The target is an ISL3 family transposase from Brevibacillus, or possibly one domain of it. The site is a patch of strands edged by helices and loops, where hydrophobic side chains lie beside a cluster of aspartates.

Target sequence: MTSAFQEMAVDMCRSRDLLSVAKQLSVAYSTLERWYYQLAPQRLAQPKEHGAPEGVCLDEFALQKGHKYGVNLMDAQTGHIWQVTEGRSREQVRNALQQWPFRKAPHVVVTDLAPGMAETVCQVWKHTLVVADKFHVIQLF

The starting design is a helical minibinder of 65 residues: NMSKAERREMRRRIARGSVKLIKEKGWSPEQVQEVVQEAYIEMLGVSAKEANRIVDEKFEEYLNQ

Co-folded model of the target and the binder:
């Protein structure tokens, strides 16, 4: 398979769980997972060609629906994903934040993750505003 | 009800609007969080297209003050 096909497959995973993409493209799940992690470091290698993100979205995604989840860190303006985790623990997210390829932290992070994750972000990016997606809480009112 | 992709797009819009309020108006975290809360309340039960419109209009309202 060509690198262009791999890049397309990985881009589809930005908005869909990995297992669903693998099924649609008839690619083995483990193969798509390997491609996904192989391509993330390449995006991290070119921060000087991209302005530092001012707003970032932290989104959970399924590596394997119902079983394995990751978190991506996406530039809200451009849609570029600069960091990806395997897993959604506070430690895994903290490591991704600490490996941020830009010198400047974003002004804002918007996340759908649990409230403890906001503390984790603030520990690394002390001046960043964290906005938690509280849509499910608001729906109760 | 909004799909994961639609909610992701809404979160991107919230992030972009929040950046503008901080940079252009010097707003505090608390002020920005209140705008986001207002937007969430207004978008209850609406389509994704309408939710996106509400978010955009809410931030523009405060950017024009």
């Amino acid at each position: 398979m060509t690198s262009a096909f791999q890049e397309m497959a990985v881009d589809m995973c930005r908005s869909r769980d990995l297992l669903s993409v693998a099924k649609q493209l008839s690619v083995a799940y483990s193969t798509l997972e390997r491609w996904y992690y192989q391509l993330a470091p390449q995006r991290l290698a070119q921060p000087k060609e991209h302005g530092a993100p001012e707003g970032v979205c932290l989104d959970e995604f399924a590596l394997q629906k119902g079983h394995k989840y990751g978190v991506n860190l996406m530039d809200a303006q451009t849609g570029h994903i600069w960091q990806v985790t395997e897993g959604r623990s506070r430690e895994q997210v903290r490591n991704a934040l600490q490996q941020w390829p830009f010198r400047k932290a974003p002004h804002v992070v918007v996340t759908d993750l649990a409230p403890g994750m906001a503390e984790t972000v603030c520990q690394v990016w002390k001046h960043t505003l964290v906005v938690a997606d509280k849509f499910h809480v608001i729906q109760l009112f | 009800n909004m799909s994961k992709a639609e909610r992701r797009e809404m979160r991107r819009r919230i992030a972009r609007g929040s950046v503008k309020l901080i940079k252009e108006k010097g707003w505090s975290p608390e002020q920005v969080q209140e705008v986001v809360q207002e937007a969430y309340i207004e978008m209850l039960g609406v389509s994704a297209k309408e939710a996106n419109r509400i978010v955009d209009e809410k931030f523009e309202e405060y950017l024009n003050q």

All structures and binding outcomes here are computed, not measured. Substitutions are always in the binder, and each mutant is built from and compared with the parent, the best design so far.

At the start, the binder's first helix sets Arg8, Arg11, Arg12 and Arg16 against the target, while its second runs from target Leu129 to Ile138.

With arginine 16 to tyrosine and proline 29 to methionine, the predicted interface is far less stable. Arg16 hydrogen-bonds to the backbone of target Ala76, and Pro29 rests on target Leu129. The mutant cannot be placed reliably, so neither new side chain can be judged.

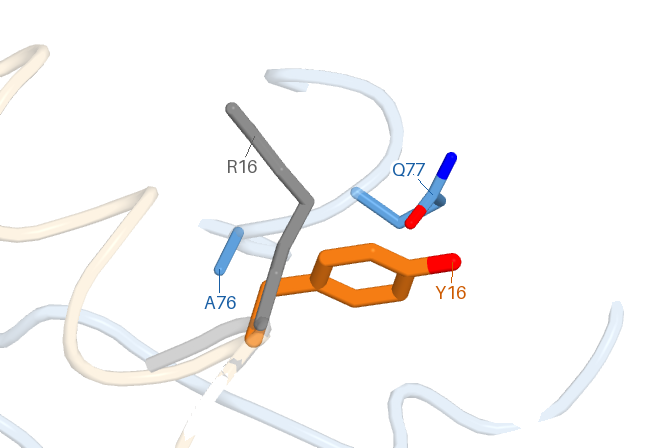
Arginine 16 to tyrosine, overlaid on the parent's pose near target Ala76 and Gln77, with the old side chain gray, the new orange and the target blue. Here and below, any dashes link polar atoms that lie close in one sampled model; the discussion ignores those that don't recur across predictions.

Alanine 15 to leucine with isoleucine 22 to leucine: predicted binding deteriorates sharply. The original residues lie against target Val110 and Leu129, respectively. No dependable pose emerges; perhaps leucine is too large for alanine's space.

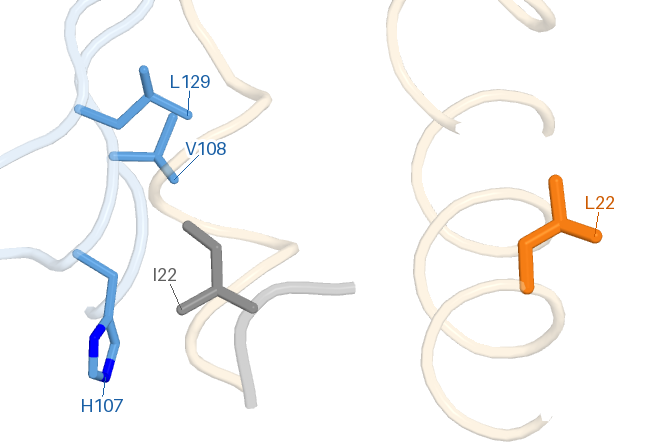
Isoleucine 22 to leucine, overlaid on the parent's pose beside target His107, Val108 and Leu129.

My reading of the prediction is that alanine 5 to glutamine with isoleucine 22 to histidine greatly weakens binding. Gln5 loses alanine's faint contact with target Ser15. His22 still meets target Leu129, but the binder shifts, possibly because a polar ring suits this hydrophobic neighbor poorly.

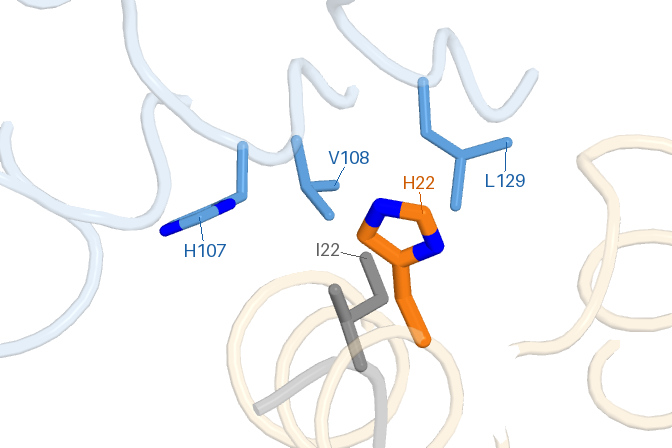
Isoleucine 22 to histidine, with target His107, Val108 and Leu129.

Calculations indicate that proline 29 to leucine with glutamine 37 to lysine strongly disfavors complex formation. Pro29 touches target Leu129, whereas Gln37 has no regular partner. The mutant's placement is uncertain, leaving the cause open.

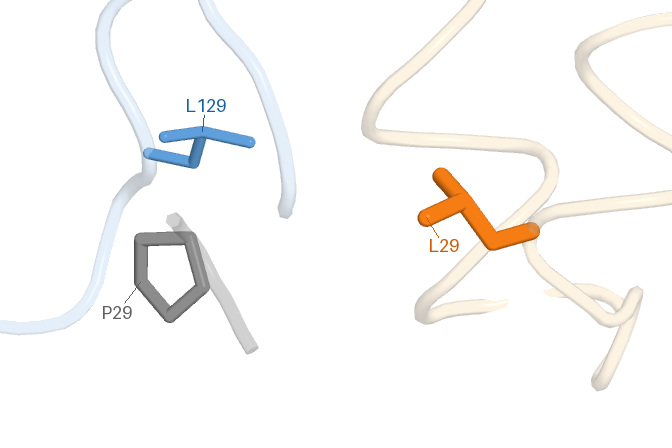
Proline 29 to leucine, overlaid on the parent's pose beside target Leu129.

After arginine 8 to tryptophan and arginine 12 to aspartate, the modelled interface is much less stable. Arg8 forms a salt bridge with target Asp59, and Arg12 hydrogen-bonds to the backbone of target Ala76 and Gln77. No reliable pose remains, plausibly because both positive charges are removed and a negative one added near an acidic surface.

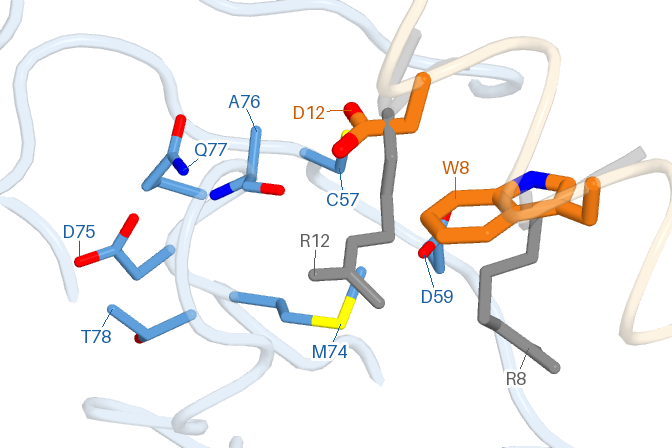
Arginine 12 to aspartate and arginine 8 to tryptophan, overlaid on the parent's pose near target Asp59, Met74 and Ala76.

Valine 19 to serine, glutamine 33 to phenylalanine and glutamine 37 to tryptophan: expected binding falls steeply. Val19 sits against target Glu54, His107 and Val108, and Gln33 hydrogen-bonds to the backbone of target Val130. Serine offers less packing surface and phenylalanine's ring cannot make that bond, though no trustworthy pose confirms either explanation.

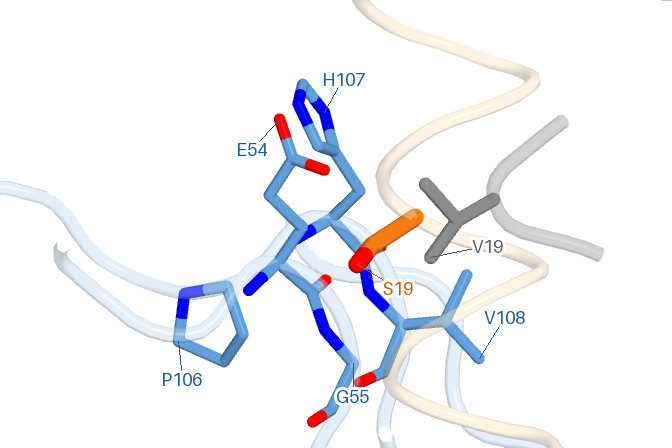
Valine 19 to serine, overlaid on the parent's pose near target Glu54, His107 and Val108.

Going by the model, alanine 5 to glutamate with isoleucine 41 to lysine strengthens binding, and this mutant becomes the parent. Glu5 has no lasting partner, Lys41 newly grazes target Ile138, and binder Arg8 leaves target Met74. These contacts do not explain the gain.

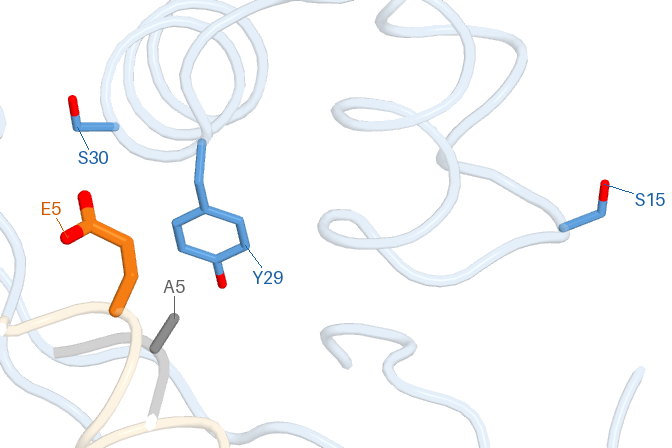
Alanine 5 to glutamate, with target Ser15, Tyr29 and Ser30.

Arginine 11 to threonine, arginine 12 to tyrosine and isoleucine 14 to leucine are calculated to disfavor the complex heavily. In the parent, Arg11 bridges target Asp59, Asp112 and Asp133, Arg12 holds the target backbone, and Ile14 only skims target Val110 and Val131. The mutant finds no convincing pose, and the missing arginines are the likelier cause.

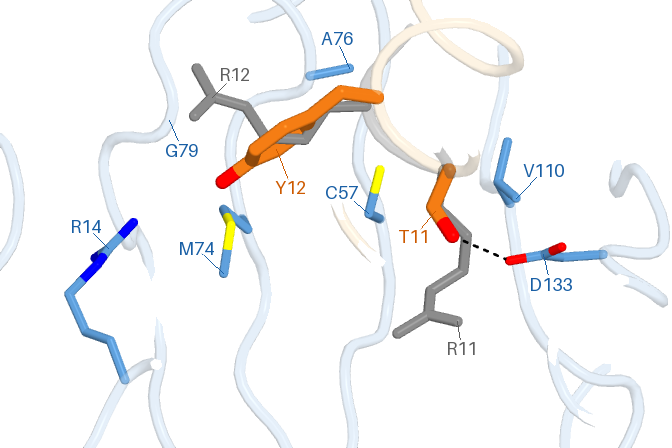
Arginine 12 to tyrosine and arginine 11 to threonine, with target Met74, Ala76, Val110 and Asp133.

With glutamate 5 to methionine and arginine 12 to tyrosine, the interface is predicted to be far less stable. Met5 gains packing against target Leu19 and Tyr29, and binder Arg8 pairs with target Asp59. Tyr12 keeps target Cys57 and Met74 but loses the backbone hydrogen bonds, which probably matter more than the added contacts.

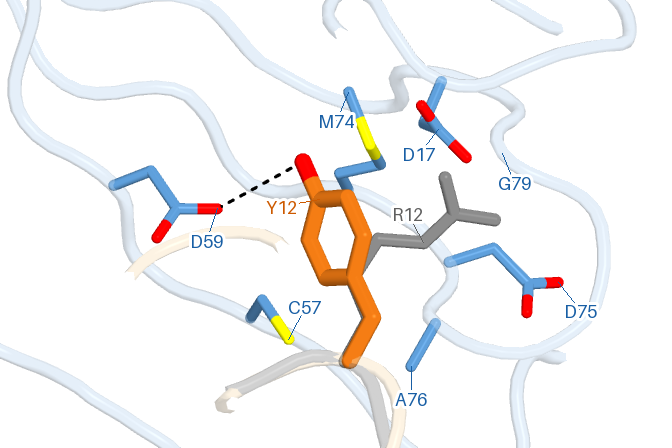
Arginine 12 to tyrosine, with target Cys57, Met74 and Ala76.

Methionine 2 to phenylalanine, lysine 4 to threonine and valine 19 to arginine: modelled binding deteriorates greatly. Of the original residues, only Val19 is well seated on the target. The new pose is unresolved, but together with the serine mutant this hints that position 19 prefers a compact hydrophobic residue.

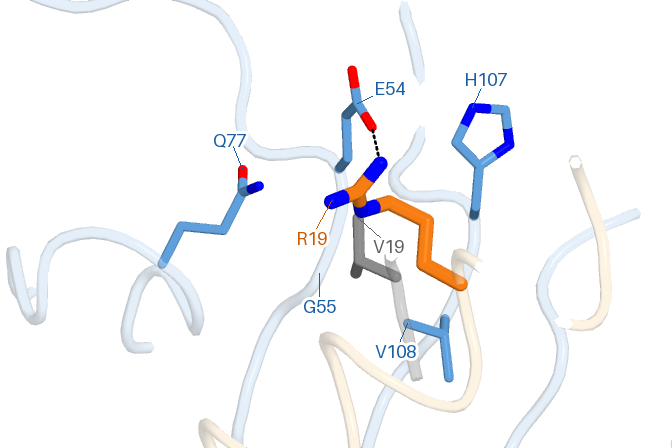
Valine 19 to arginine, with target Glu54, His107 and Val108.

I take from the prediction that glutamate 5 to leucine with arginine 16 to tyrosine weakens binding severely. Leu5 reaches target Leu19 and Tyr29, as methionine does. Tyr16 retains target Gln77 but loses Ala76 and its backbone hydrogen bond, again suggesting that extra packing cannot replace an arginine's hold.

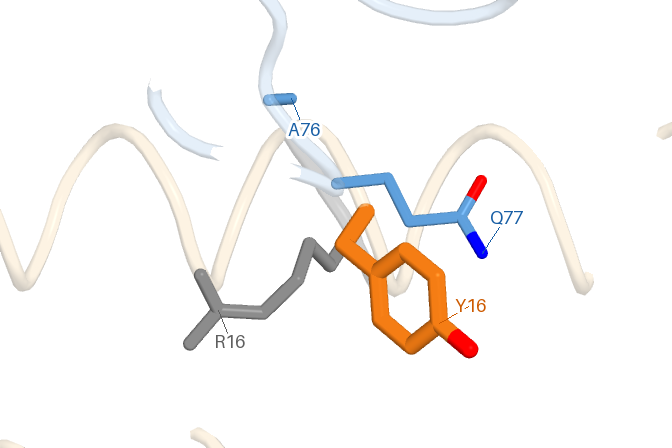
Arginine 16 to tyrosine, with target Ala76 and Gln77.

In the calculations, arginine 12 to glutamate with lysine 41 to aspartate strongly disfavors association. Glu12 keeps only target Met74, and Asp41 loses the light touch on target Ile138, although binder Arg8 pairs with target Asp59. A carboxylate cannot donate hydrogen bonds to backbone carbonyls, which may explain much of the loss.

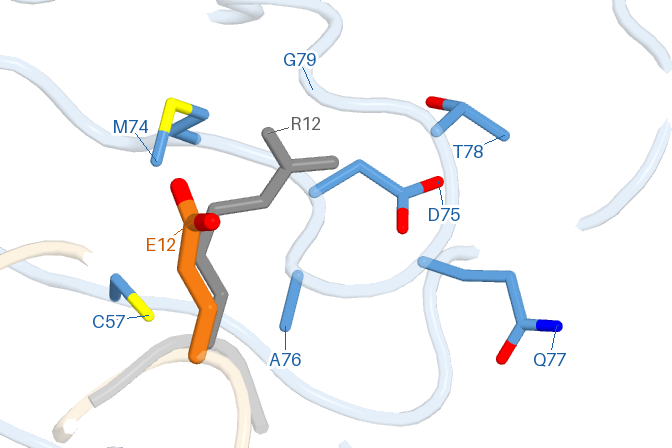
Arginine 12 to glutamate, with target Met74, Ala76 and Gln77.

After isoleucine 14 to leucine, valine 32 to leucine and leucine 44 to arginine, the computed interface is less stable. Leu14 just brushes target Val110, Leu32 loosens valine's contact with target Leu129, and Arg44 abandons target Ile138. Binder Arg8 and Pro29 gain contacts, apparently too little to offset the looser packing.

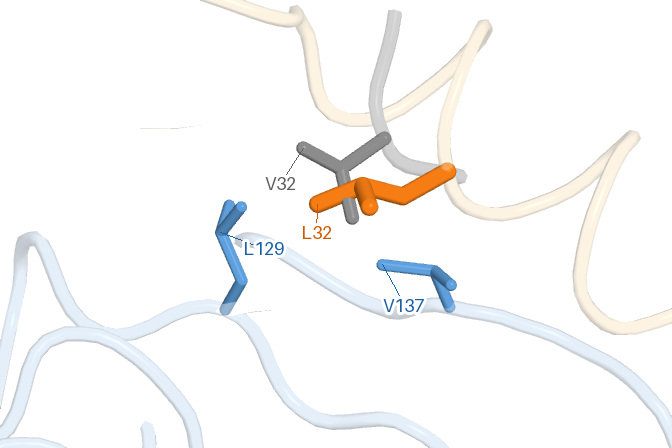
Valine 32 to leucine, with target Leu129 and Val137.

Arginine 7 to serine, arginine 11 to leucine and tyrosine 40 to phenylalanine: predicted binding drops far below the parent's. Ser7 loses a marginal contact, and Phe40 keeps target Asp133 but not Phe135 or Ile138. Leu11 lies against target Cys57 and Val110 but cannot pair with the aspartates. Those lost salt bridges probably dominate, despite new contacts from binder Arg8 and Ile14.

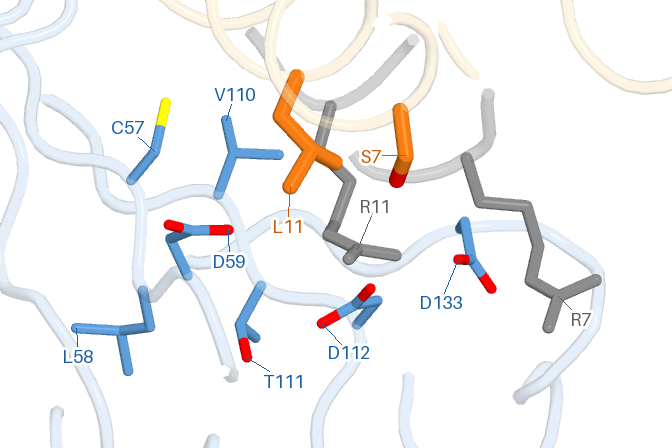
Arginine 11 to leucine and arginine 7 to serine, with target Asp59, Val110, Asp112 and Asp133.

My reading of the model is that tryptophan 27 to tyrosine, glutamate 42 to leucine and valine 55 to leucine strengthen binding, and they carry forward. None of these positions steadily touches the target, before or after. Binder Arg8, Ile14 and Leu44 gain contacts with target Asp59, Val110 and Gln139, respectively, so the effect may come from how the helices settle.

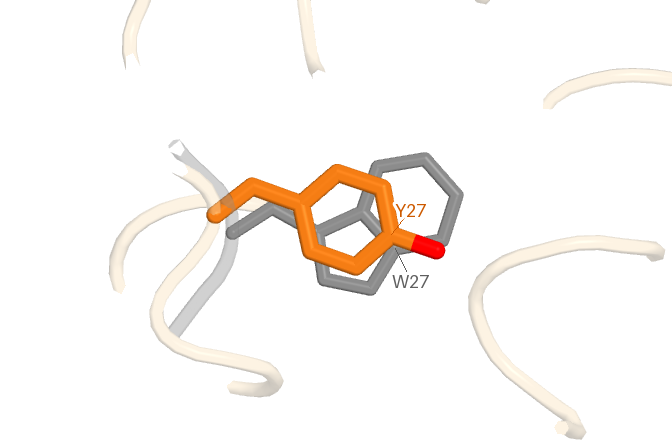
Tryptophan 27 to tyrosine, with no target residue close enough to draw.

Calculations indicate that proline 29 to serine with valine 32 to leucine favors complex formation, giving a new parent. Both positions leave target Leu129: Ser29 hydrogen-bonds to the backbone of target Val130, and Leu32 rests on target Val131. Binder Ile22 and Gln33 gain packing, while Val19 and Val36 lose some and Arg8 releases target Asp59. Leu32 also occurs in an earlier, poorer mutant, so its value may depend on its neighbors.

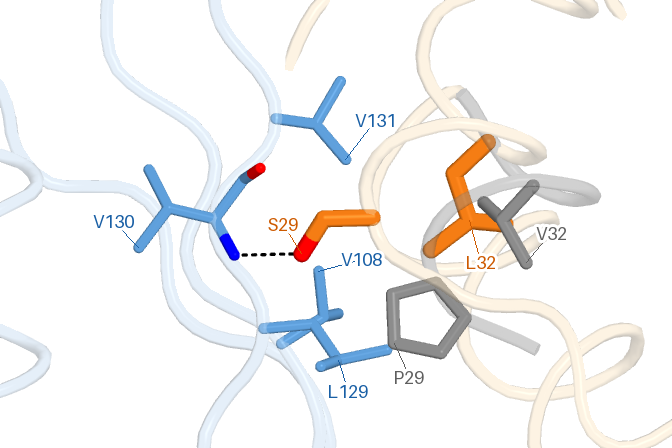
Valine 32 to leucine and proline 29 to serine, with target Leu129, Val130 and Val131.

With lysine 23 to alanine and tyrosine 40 to lysine, the predicted interface is less stable. Ala23 gives up the salt bridge to target Glu54. Lys40 only grazes target Asp133 and Lys134, where tyrosine hydrogen-bonds to Asp133 and covers Phe135 and Ile138. Either loss could be responsible.

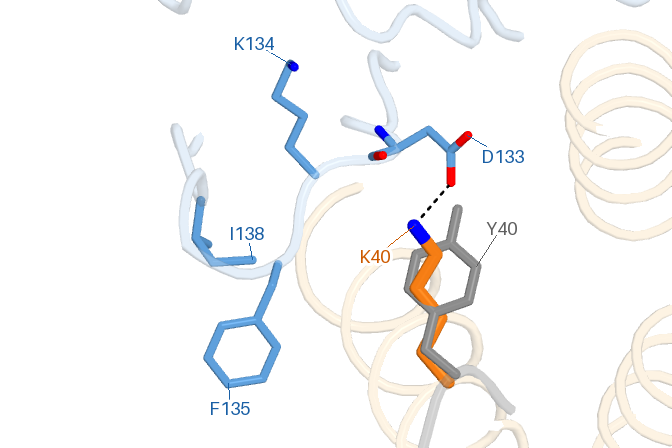
Tyrosine 40 to lysine, with target Asp133, Lys134, Phe135 and Ile138.

Arginine 7 to glutamine, lysine 23 to glutamine and methionine 43 to leucine: expected binding declines. Leu43 preserves contact with target Phe135. Gln7 loses the parent's salt bridge to target Asp133, and Gln23 trades the one to target Glu54 for hydrogen bonds with Glu54 and His107. Neutral amides seem weaker partners for these acids.

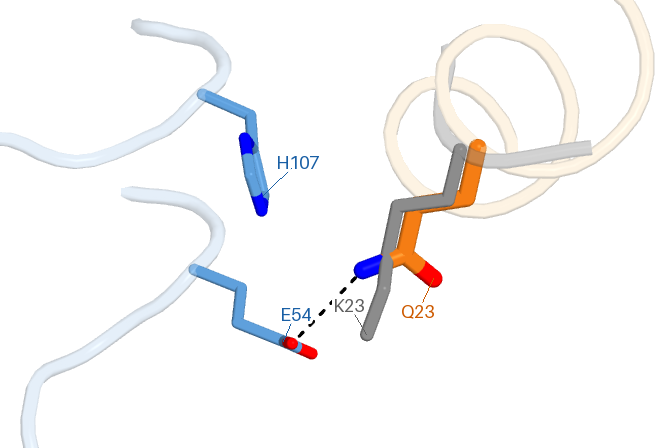
Lysine 23 to glutamine, with target Glu54 and His107.

Judging by the prediction, alanine 15 to leucine, arginine 16 to leucine and serine 18 to proline greatly weaken binding. The original residues meet target Val110, Ala76 and Val108, respectively, and the mutant has no credible pose. Crowding, a lost hydrogen bond and a helix-breaking proline could each contribute.

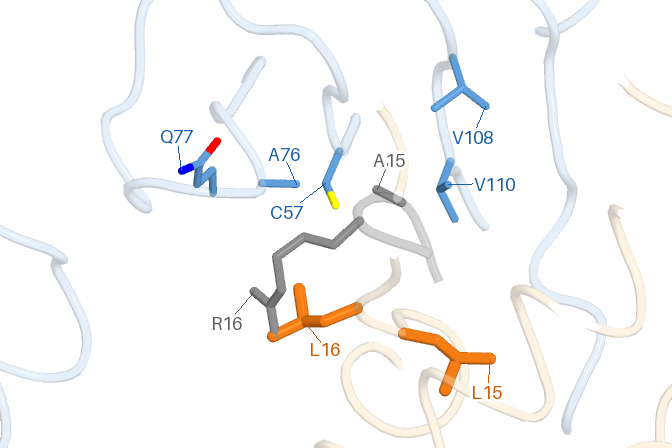
Alanine 15 to leucine and arginine 16 to leucine, overlaid on the parent's pose near target Ala76, Gln77 and Val110.

The best design carries Glu5, Tyr27, Ser29, Leu32, Lys41, Leu42 and Leu55. It is predicted to bind far better than the starting design, with a confidently modelled interface.

Final sequence: NMSKEERREMRRRIARGSVKLIKEKGYSSEQLQEVVQEAYKLMLGVSAKEANRILDEKFEEYLNQ

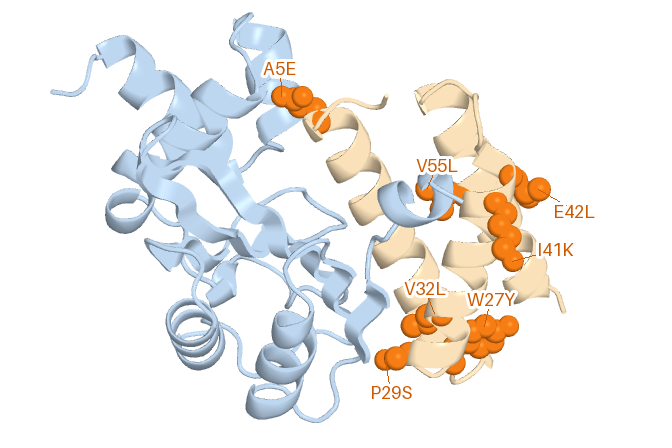
The final complex, with the target pale blue, the binder pale orange and side chains that differ from the start as orange spheres.

Since no substitution is tested alone, the lessons are inferences. The predictions favor positive side chains facing the target's acids: binder Arg11 among Asp59, Asp112 and Asp133, Arg7 at Asp133, Arg8 at Glu33 and Lys23 at Glu54. They also favor binder Arg12 and Arg16 for hydrogen bonding to the target backbone around Ala76.

Along the target's strands, the favored binder has small Ala15 and Ser18, hydrophobic Val19, Ile22 and Leu32, and polar Ser29 and Gln33 to bond with the backbone. Binder Tyr40 supplies both a hydroxyl for target Asp133 and a ring for Phe135 and Ile138. The predictions argue against acidic or aromatic replacements for the central arginines, extra bulk at position 15, proline within the first helix, and trading salt bridges or backbone hydrogen bonds for more hydrophobic contact.